The target is a Roadblock/LC7 domain-containing protein from an unclassified Sphingomonas.

Target sequence: MSLRIREIADGLGSRLRVTAEDRHAGSLVILERGDLSNGTRALLDRYGAEVLRAFLMAARLSLSGGLPDEIVGGPFATQFRLVVDPVVNLALTQDGGLVALDIPASLWDRLYAELCLISAHTSEGLRASTRPTRYN

Starting minibinder sequence: MFKKVFKKMRKIIKKHGSDDDKVVRQLLSHLEPMQRFFVSEEQQEQFFRIFKVVVEVLYEDDDGGLSDETRKLFDELLEEIDAFLEEEEED

In silico complex, binder last:
Amino acid sequence: MSLRIREIADGLGSRLRVTAEDRHAGSLVILERGDLSNGTRALLDRYGAEVLRAFLMAARLSLSGGLPDEIVGGPFATQFRLVVDPVVNLALTQDGGLVALDIPASLWDRLYAELCLISAHTSEGLRASTRPTRYN
Amino acid sequence: MFKKVFKKMRKIIKKHGSDDDKVVRQLLSHLEPMQRFFVSEEQQEQFFRIFKVVVEVLYEDDDGGLSDETRKLFDELLEEIDAFLEEEEED
Repeated sequence: MSLRIREIADGLGSRLRVTAEDRHAGSLVILERGDLSNGTRALLDRYGAEVLRAFLMAARLSLSGGLPDEIVGGPFATQFRLVVDPVVNLALTQDGGLVALDIPASLWDRLYAELCLISAHTSEGLRASTRPTRYN
Repeated sequence: MFKKVFKKMRKIIKKHGSDDDKVVRQLLSHLEPMQRFFVSEEQQEQFFRIFKVVVEVLYEDDDGGLSDETRKLFDELLEEIDAFLEEEEED
């Protein structure tokens, strides 16, 4: 099993650990706020991580509002929501709210970049794209 | 101006031919089509600022290992982006 761990920070005290782990059932992405006392962990499968990556770009470009929530089903059912008030963040919830992770906007660009690299390094998604003109 | 940047992205994508560049090709294949989401000049600037962060993280990534040729192409691409962003600042 291969393992990739990266920690990103904004210099204002926010820290997010991004872990990619290859498993027999497929790739897993684990998100942990390193600056919170409870150590909340959110788990995403391959598809959930791709939805998060796309949502981050959409949120970053659409800060004037109007971005619909994204909902991902499956074993790690997740809701992504853009929150603009009182502060701009991305709210990630799982298990009916028992898992709640807020990602401040100051971390979005580096998180997006890490998710891009995770996607590029995974053997499941990228190896399946063998056609040179296909954008998967 | 924007045409120059996307032309250079396509050049890097077409350079595909080795496993060492596979990560770069997949990155750019997802990013190059994003131009259709540009509603305003401000969003184009924001996209290019995000793209610079992606390249910075790629340069820092020990697992990826960029060839000298590919790194040169990214350096040229970043120069075009910087020129674009500086023109906005002068206005």

All structures and outcomes here are computed rather than measured, with each effect judged by comparing predicted interfaces.

## Mutant 1: V57A

The replacement V57A leaves predicted binding about the same as in the starting design. In helix 3 of the binder, V57 rests against the target's A113 and L117, which the shorter alanine hardly reaches. Trimming a side chain to alanine shows how much its outer atoms matter, and these two methyl groups appear to contribute little. The starting design remains the best so far.

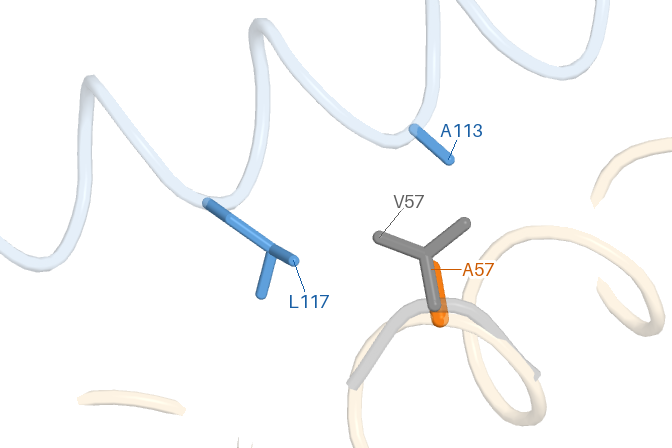
V57A beside target A113 and L117, with the old binder laid onto the new pose, the old side chain in gray, the new one in orange and target residues in blue. The close-ups each come from a single predicted structure, whose polar contacts are dashed; the discussion ignores those that don't recur across predictions.

## Mutant 2: D19P/L27I

The double mutant D19P/L27I is expected to be a stronger binder than the starting design. Binder position 19 lies in a loop and makes no lasting contact with the target as either aspartate or proline. In helix 2, L27 packs against target C116, whereas I27 lies mainly against target L117 and A120.

Isoleucine branches closer to the backbone than leucine and may fit this nonpolar stretch better, while proline may stiffen the loop. Because the replacements arrive together, neither can take the credit alone. Both are carried forward.

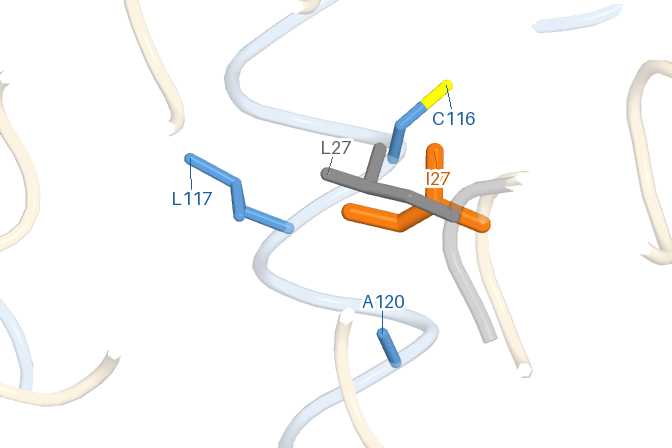
L27I with target residues C116, L117 and A120.

## Mutant 3: F38L

With F38L added to the best design so far, predicted binding is stronger. This binder loop residue leans on the target's L61 both before and after, so the contacts alone do not explain the gain. One possibility is that a smaller, branched side chain nests against the target leucine more comfortably than a flat ring does. F38L is kept, making D19P/L27I/F38L the best design so far.

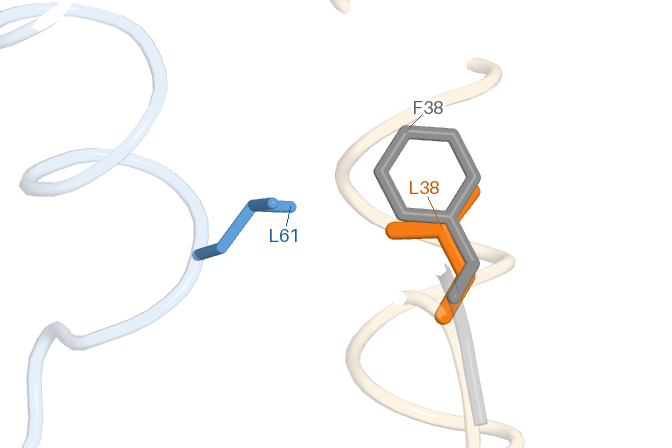
F38L next to target L61.

## Mutant 4: V57A

V57A, now made in the D19P/L27I/F38L background, again makes no appreciable difference to predicted binding. The alanine only grazes target A113 and L117, where valine sits snugly. Elsewhere, binder V23 picks up a contact with target H121, and binder M34 loses its contact with target M57. The same result in two backgrounds suggests that the valine's packing is dispensable. The replacement is not kept.

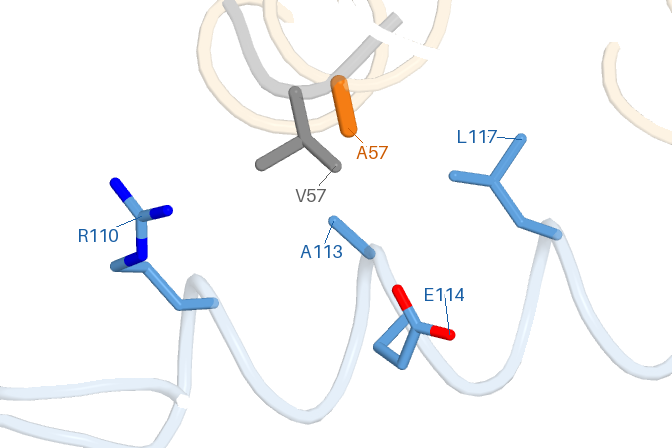
V57A among target residues R110, A113, E114 and L117.

## Mutant 5: Q46N

The Q46N mutant is expected to bind about as well as the best design so far. Q46, in binder helix 3, forms a hydrogen bond with the target's R60. Asparagine presents the same amide on a shorter stem. It keeps a hydrogen bond to R60, adds one to that residue's backbone and also packs against it. Extra hydrogen bonds may bring little here because polar groups must give up water to form them. Q46 stays.

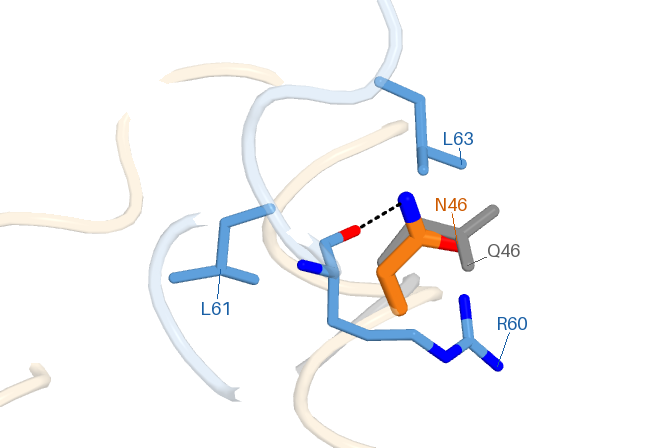
Q46N with target residues R60, L61 and L63.

## Mutant 6: H30E/R49Q

Predicted binding holds level with H30E/R49Q. In binder helix 2, H30 lies against target R53, and glutamate turns that contact into a salt bridge. In helix 3, R49 only brushes target R60 and D109, while glutamine forms a hydrogen bond to R60.

Both new interactions are chemically sensible, but the salt bridge may merely make up for the lost histidine packing. The two replacements could also have opposing effects that cancel. Neither is carried forward.

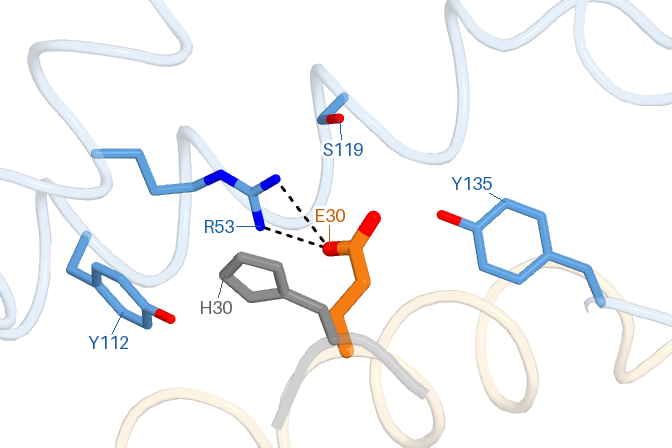
H30E with target residues R53, Y112, S119 and Y135.

## Mutant 7: Q46H

Q46H produces no clear change in predicted binding. Like the binder's original glutamine, histidine forms a hydrogen bond with target R60, and its ring also settles against target R60 and L63. Glutamine, asparagine and histidine thus perform alike, which suggests that this position accepts polar side chains of several shapes and gains little from added packing. The best design so far is unchanged.

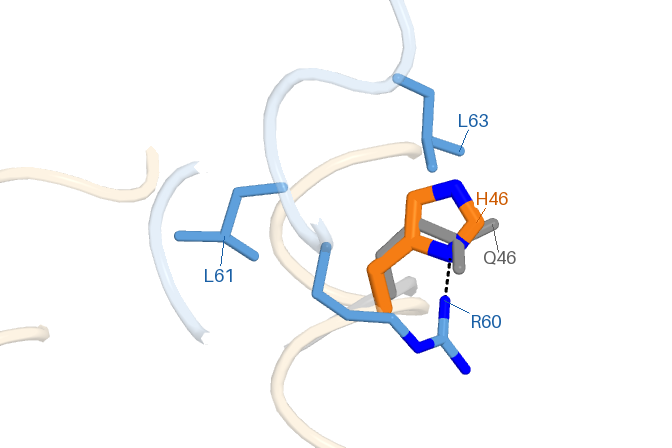
Q46H beside target R60, L61 and L63.

## Mutant 8: E60F

With E60F, the design is expected to be neither a stronger nor a weaker binder. E60, in binder helix 3, forms a salt bridge with the target's R110, whereas phenylalanine finds no stable partner on the target. The neighboring binder residue D61 also loses its hydrogen bond to target H121. These polar links seem to be worth little on balance, as is common where water competes for them. E60 is retained.

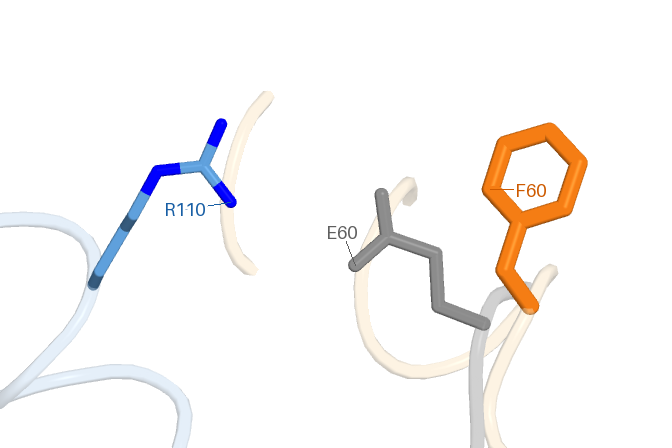
E60F near target R110.

## Mutant 9: V54W

Predicted binding is far weaker with V54W. The binder's V54, in helix 3, fits against target Y112 and A113. Tryptophan contacts A113 and C116 instead, and the hydrogen bond from binder Q46 to target R60 disappears.

A likely reading is that the helices approach too closely here to accommodate an indole ring, so the surrounding interface has to shift. More hydrophobic surface helps only where there is room for it. The valine stays.

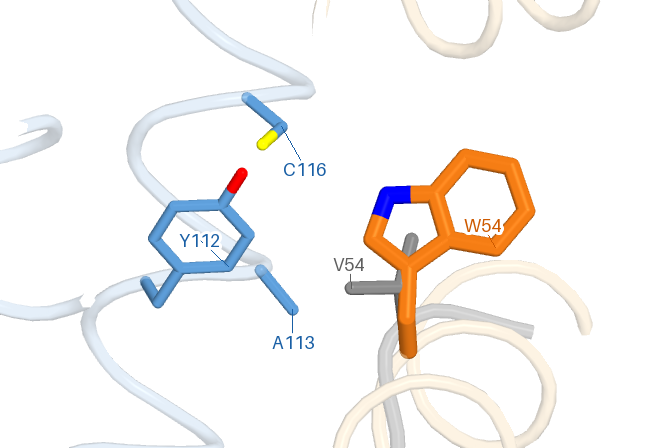
V54W with target residues Y112, A113 and C116.

## Mutant 10: F47Q

F47Q is expected to give a much weaker binder. F47 extends from binder helix 3 onto the target's M57, while glutamine lies against target L61. Binder Q43 gains a hydrogen bond to the backbone of that leucine, but binder I27 loses contact with target A120, and binder L38 with target L61.

Aromatic rings pair well with methionine, and a polar amide is probably a poor substitute on this nonpolar patch. The replacement is discarded.

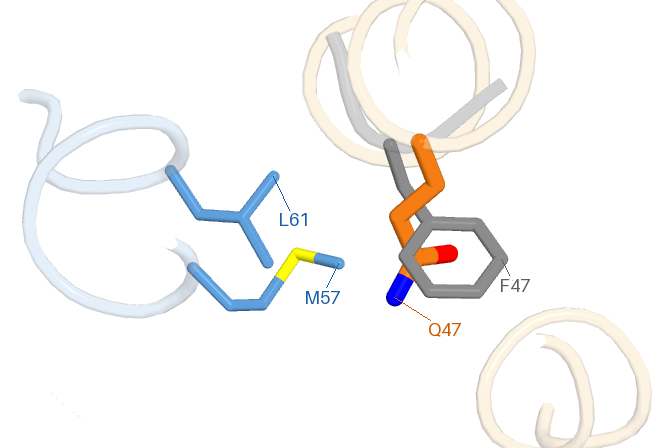
F47Q beside target M57 and L61.

## Mutant 11: V23I/V57K

The pair V23I/V57K leaves predicted binding essentially where it is. In binder helix 2, V23 touches target A120, and isoleucine extends that contact to H121 and E124. In helix 3, K57 preserves the valine's packing against target A113 and L117 and adds a salt bridge to target E114. Meanwhile, binder E60 loses its salt bridge to target R110.

Lysine's long hydrocarbon stem can stand in for a nonpolar residue while its tip pairs with an acid. The separate effects of the two replacements are unknown, and neither is kept.

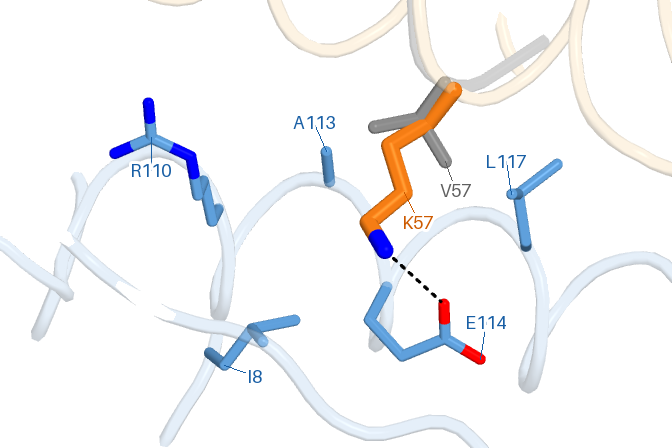
V57K among target residues I8, R110, A113, E114 and L117.

## Mutant 12: F47I

For F47I, predicted binding is weaker than in the best design so far. Like glutamine, isoleucine contacts target L61 in place of M57, and binder Q43 gains a hydrogen bond to the L61 backbone. Binder V23 comes away from target A120, and binder L38 from target L61.

The penalty is milder than with glutamine, so nonpolar character probably counts for something, but the ring's shape and reach toward M57 seem to matter too. F47 remains.

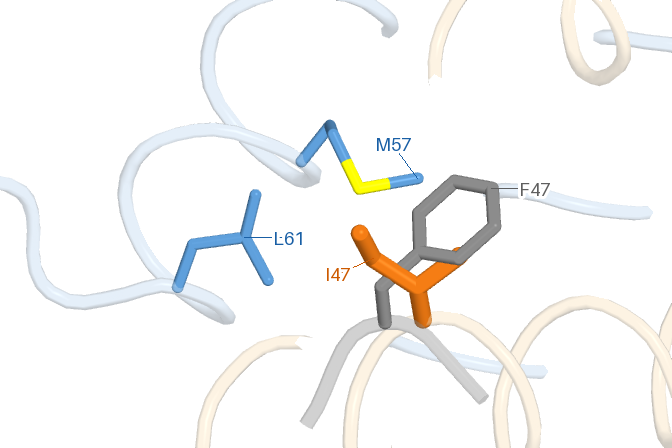
F47I with target residues M57 and L61.

## Mutant 13: M34T

The M34T mutant is expected to be a weaker binder. M34, in binder helix 2, reaches the target's M57, whereas the short, polar threonine only skims target L61. Binder V23 gains a contact with target H121.

Lost packing may not be the whole explanation, since mutant 4 loses the same M57 contact without penalty. Threonine also favors helices less than methionine and may support the binder's own fold less well. M34 is retained.

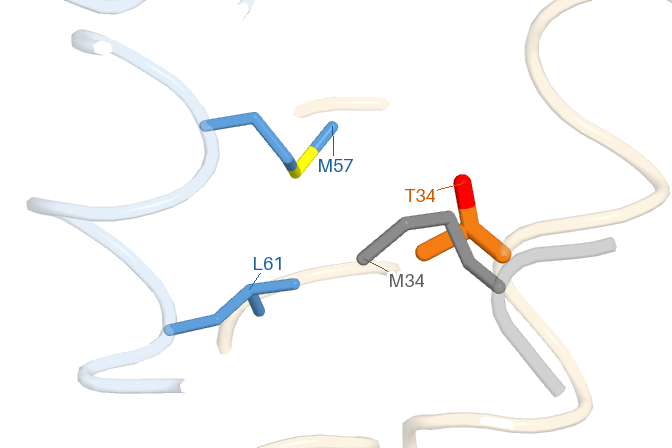
M34T near target M57 and L61.

## Mutant 14: L58F

L58F makes predicted binding weaker. Both leucine and phenylalanine at this position in binder helix 3 touch the target's L117, and the differences appear elsewhere. Binder I27 loses a contact with target C116, binder L38 parts from target L61, and binder D61 no longer forms its hydrogen bond to target H121. Such scattered losses suggest that the bulkier ring alters how the whole binder sits. The leucine stays.

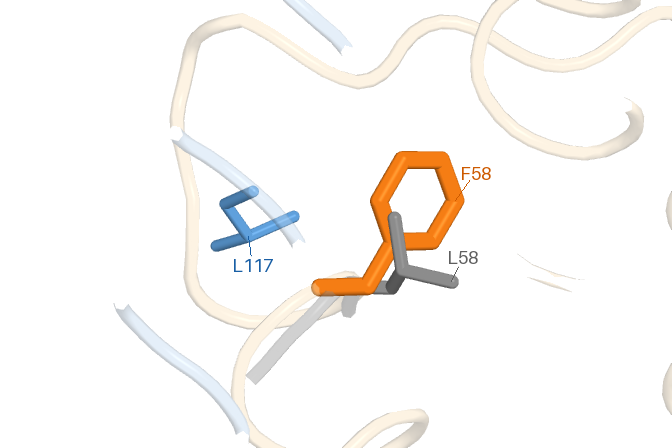
L58F next to target L117.

## Mutant 15: K22I

Predicted binding is much the same after K22I. In binder helix 2, K22 lies against target E124, while isoleucine makes only a glancing contact with target R127. Farther along, binder H30 gains a hydrogen bond to target Y112. A lysine near a glutamate can look important, but this contact appears to be either minor or easily compensated. The replacement is not carried forward.

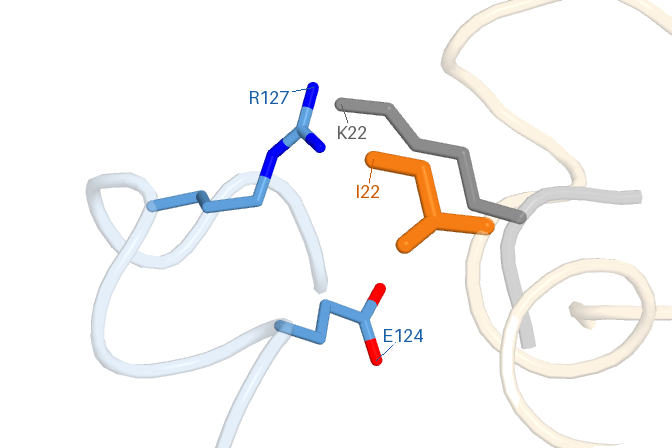
K22I with target residues E124 and R127.

## Mutant 16: I50Y

With I50Y, the design is expected to be a far weaker binder. I50, in binder helix 3, sits against target M57 and Y112. Tyrosine touches these along with target L56, R60, W108 and D109, and forms a hydrogen bond to the L56 backbone. Binder Q46 gains packing against target R60, while binder H30 loses its packing against target R53.

Touching more residues does not guarantee a better fit. The large ring probably crowds a site that isoleucine already fills, and burying its hydroxyl may add a further cost. I50 stays.

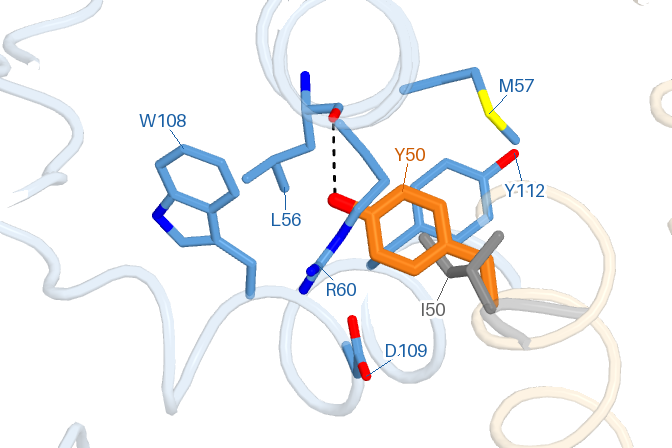
I50Y among target residues L56, M57, R60, W108, D109 and Y112.

## Mutant 17: V23F

Predicted binding is stronger with V23F. Valine at this position in binder helix 2 contacts target A120, while phenylalanine spreads across target A120, H121 and E124 and makes a backbone hydrogen bond to E124.

Isoleucine reaches the same residues in mutant 11 without a net gain, although V57K accompanies it there. The benefit may therefore come from the broad aromatic face or the added hydrogen bond, more than from reach alone. V23F is kept.

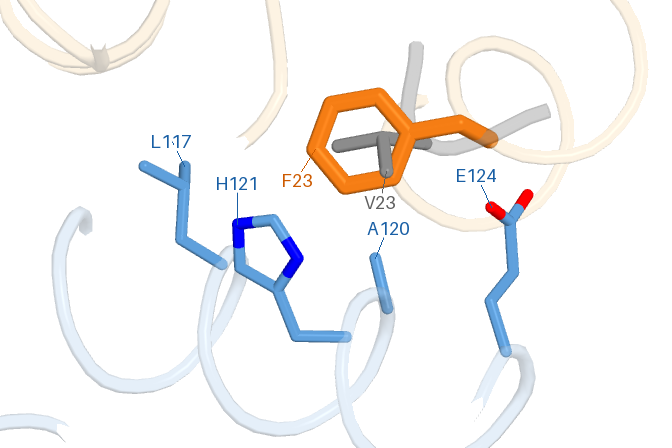
V23F with target residues L117, A120, H121 and E124.

## The final design

The best design overall carries D19P/V23F/L27I/F38L. It is expected to be a much stronger binder than the starting design, and its interface is predicted with confidence.

Final sequence: MFKKVFKKMRKIIKKHGSPDDKFVRQILSHLEPMQRFLVSEEQQEQFFRIFKVVVEVLYEDDDGGLSDETRKLFDELLEEIDAFLEEEEED

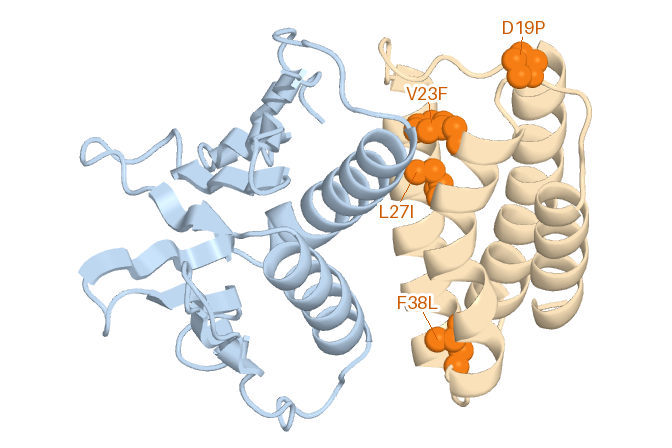
The whole final complex, with the target in pale blue, the binder in pale orange and the side chains that differ from the start as orange spheres.

## What this target wants from a binder

The predictions favor closely fitted nonpolar side chains on binder helices 2 and 3, covering the target's M57, Y112, A113, L117 and A120. On the binder, that means an aromatic ring at position 47 and compact aliphatic residues at I50, V54 and L58, with methionine preferred to threonine at 34. Phenylalanine is favored at position 23, over target A120, H121 and E124, and leucine at 38, against target L61. Binder P19 and I27 are supported only as a pair.

Polar contacts accompany this core. Binder Q46 pairs with target R60, binder H30 with target R53 and S119, and binder E56 and E60 with target R110. Binder D61 and D63 form salt bridges with target R4 and R6, though no mutant tests their importance. The replacements tried at binder positions 22, 30, 46, 49, 57 and 60, some only in pairs, leave predicted binding about level.

The predictions argue against large aromatic residues at binder positions 50, 54 and 58, and against giving up the ring at 47, especially for a polar side chain. They favor matching each side chain's size and shape to its site over simply adding contacts.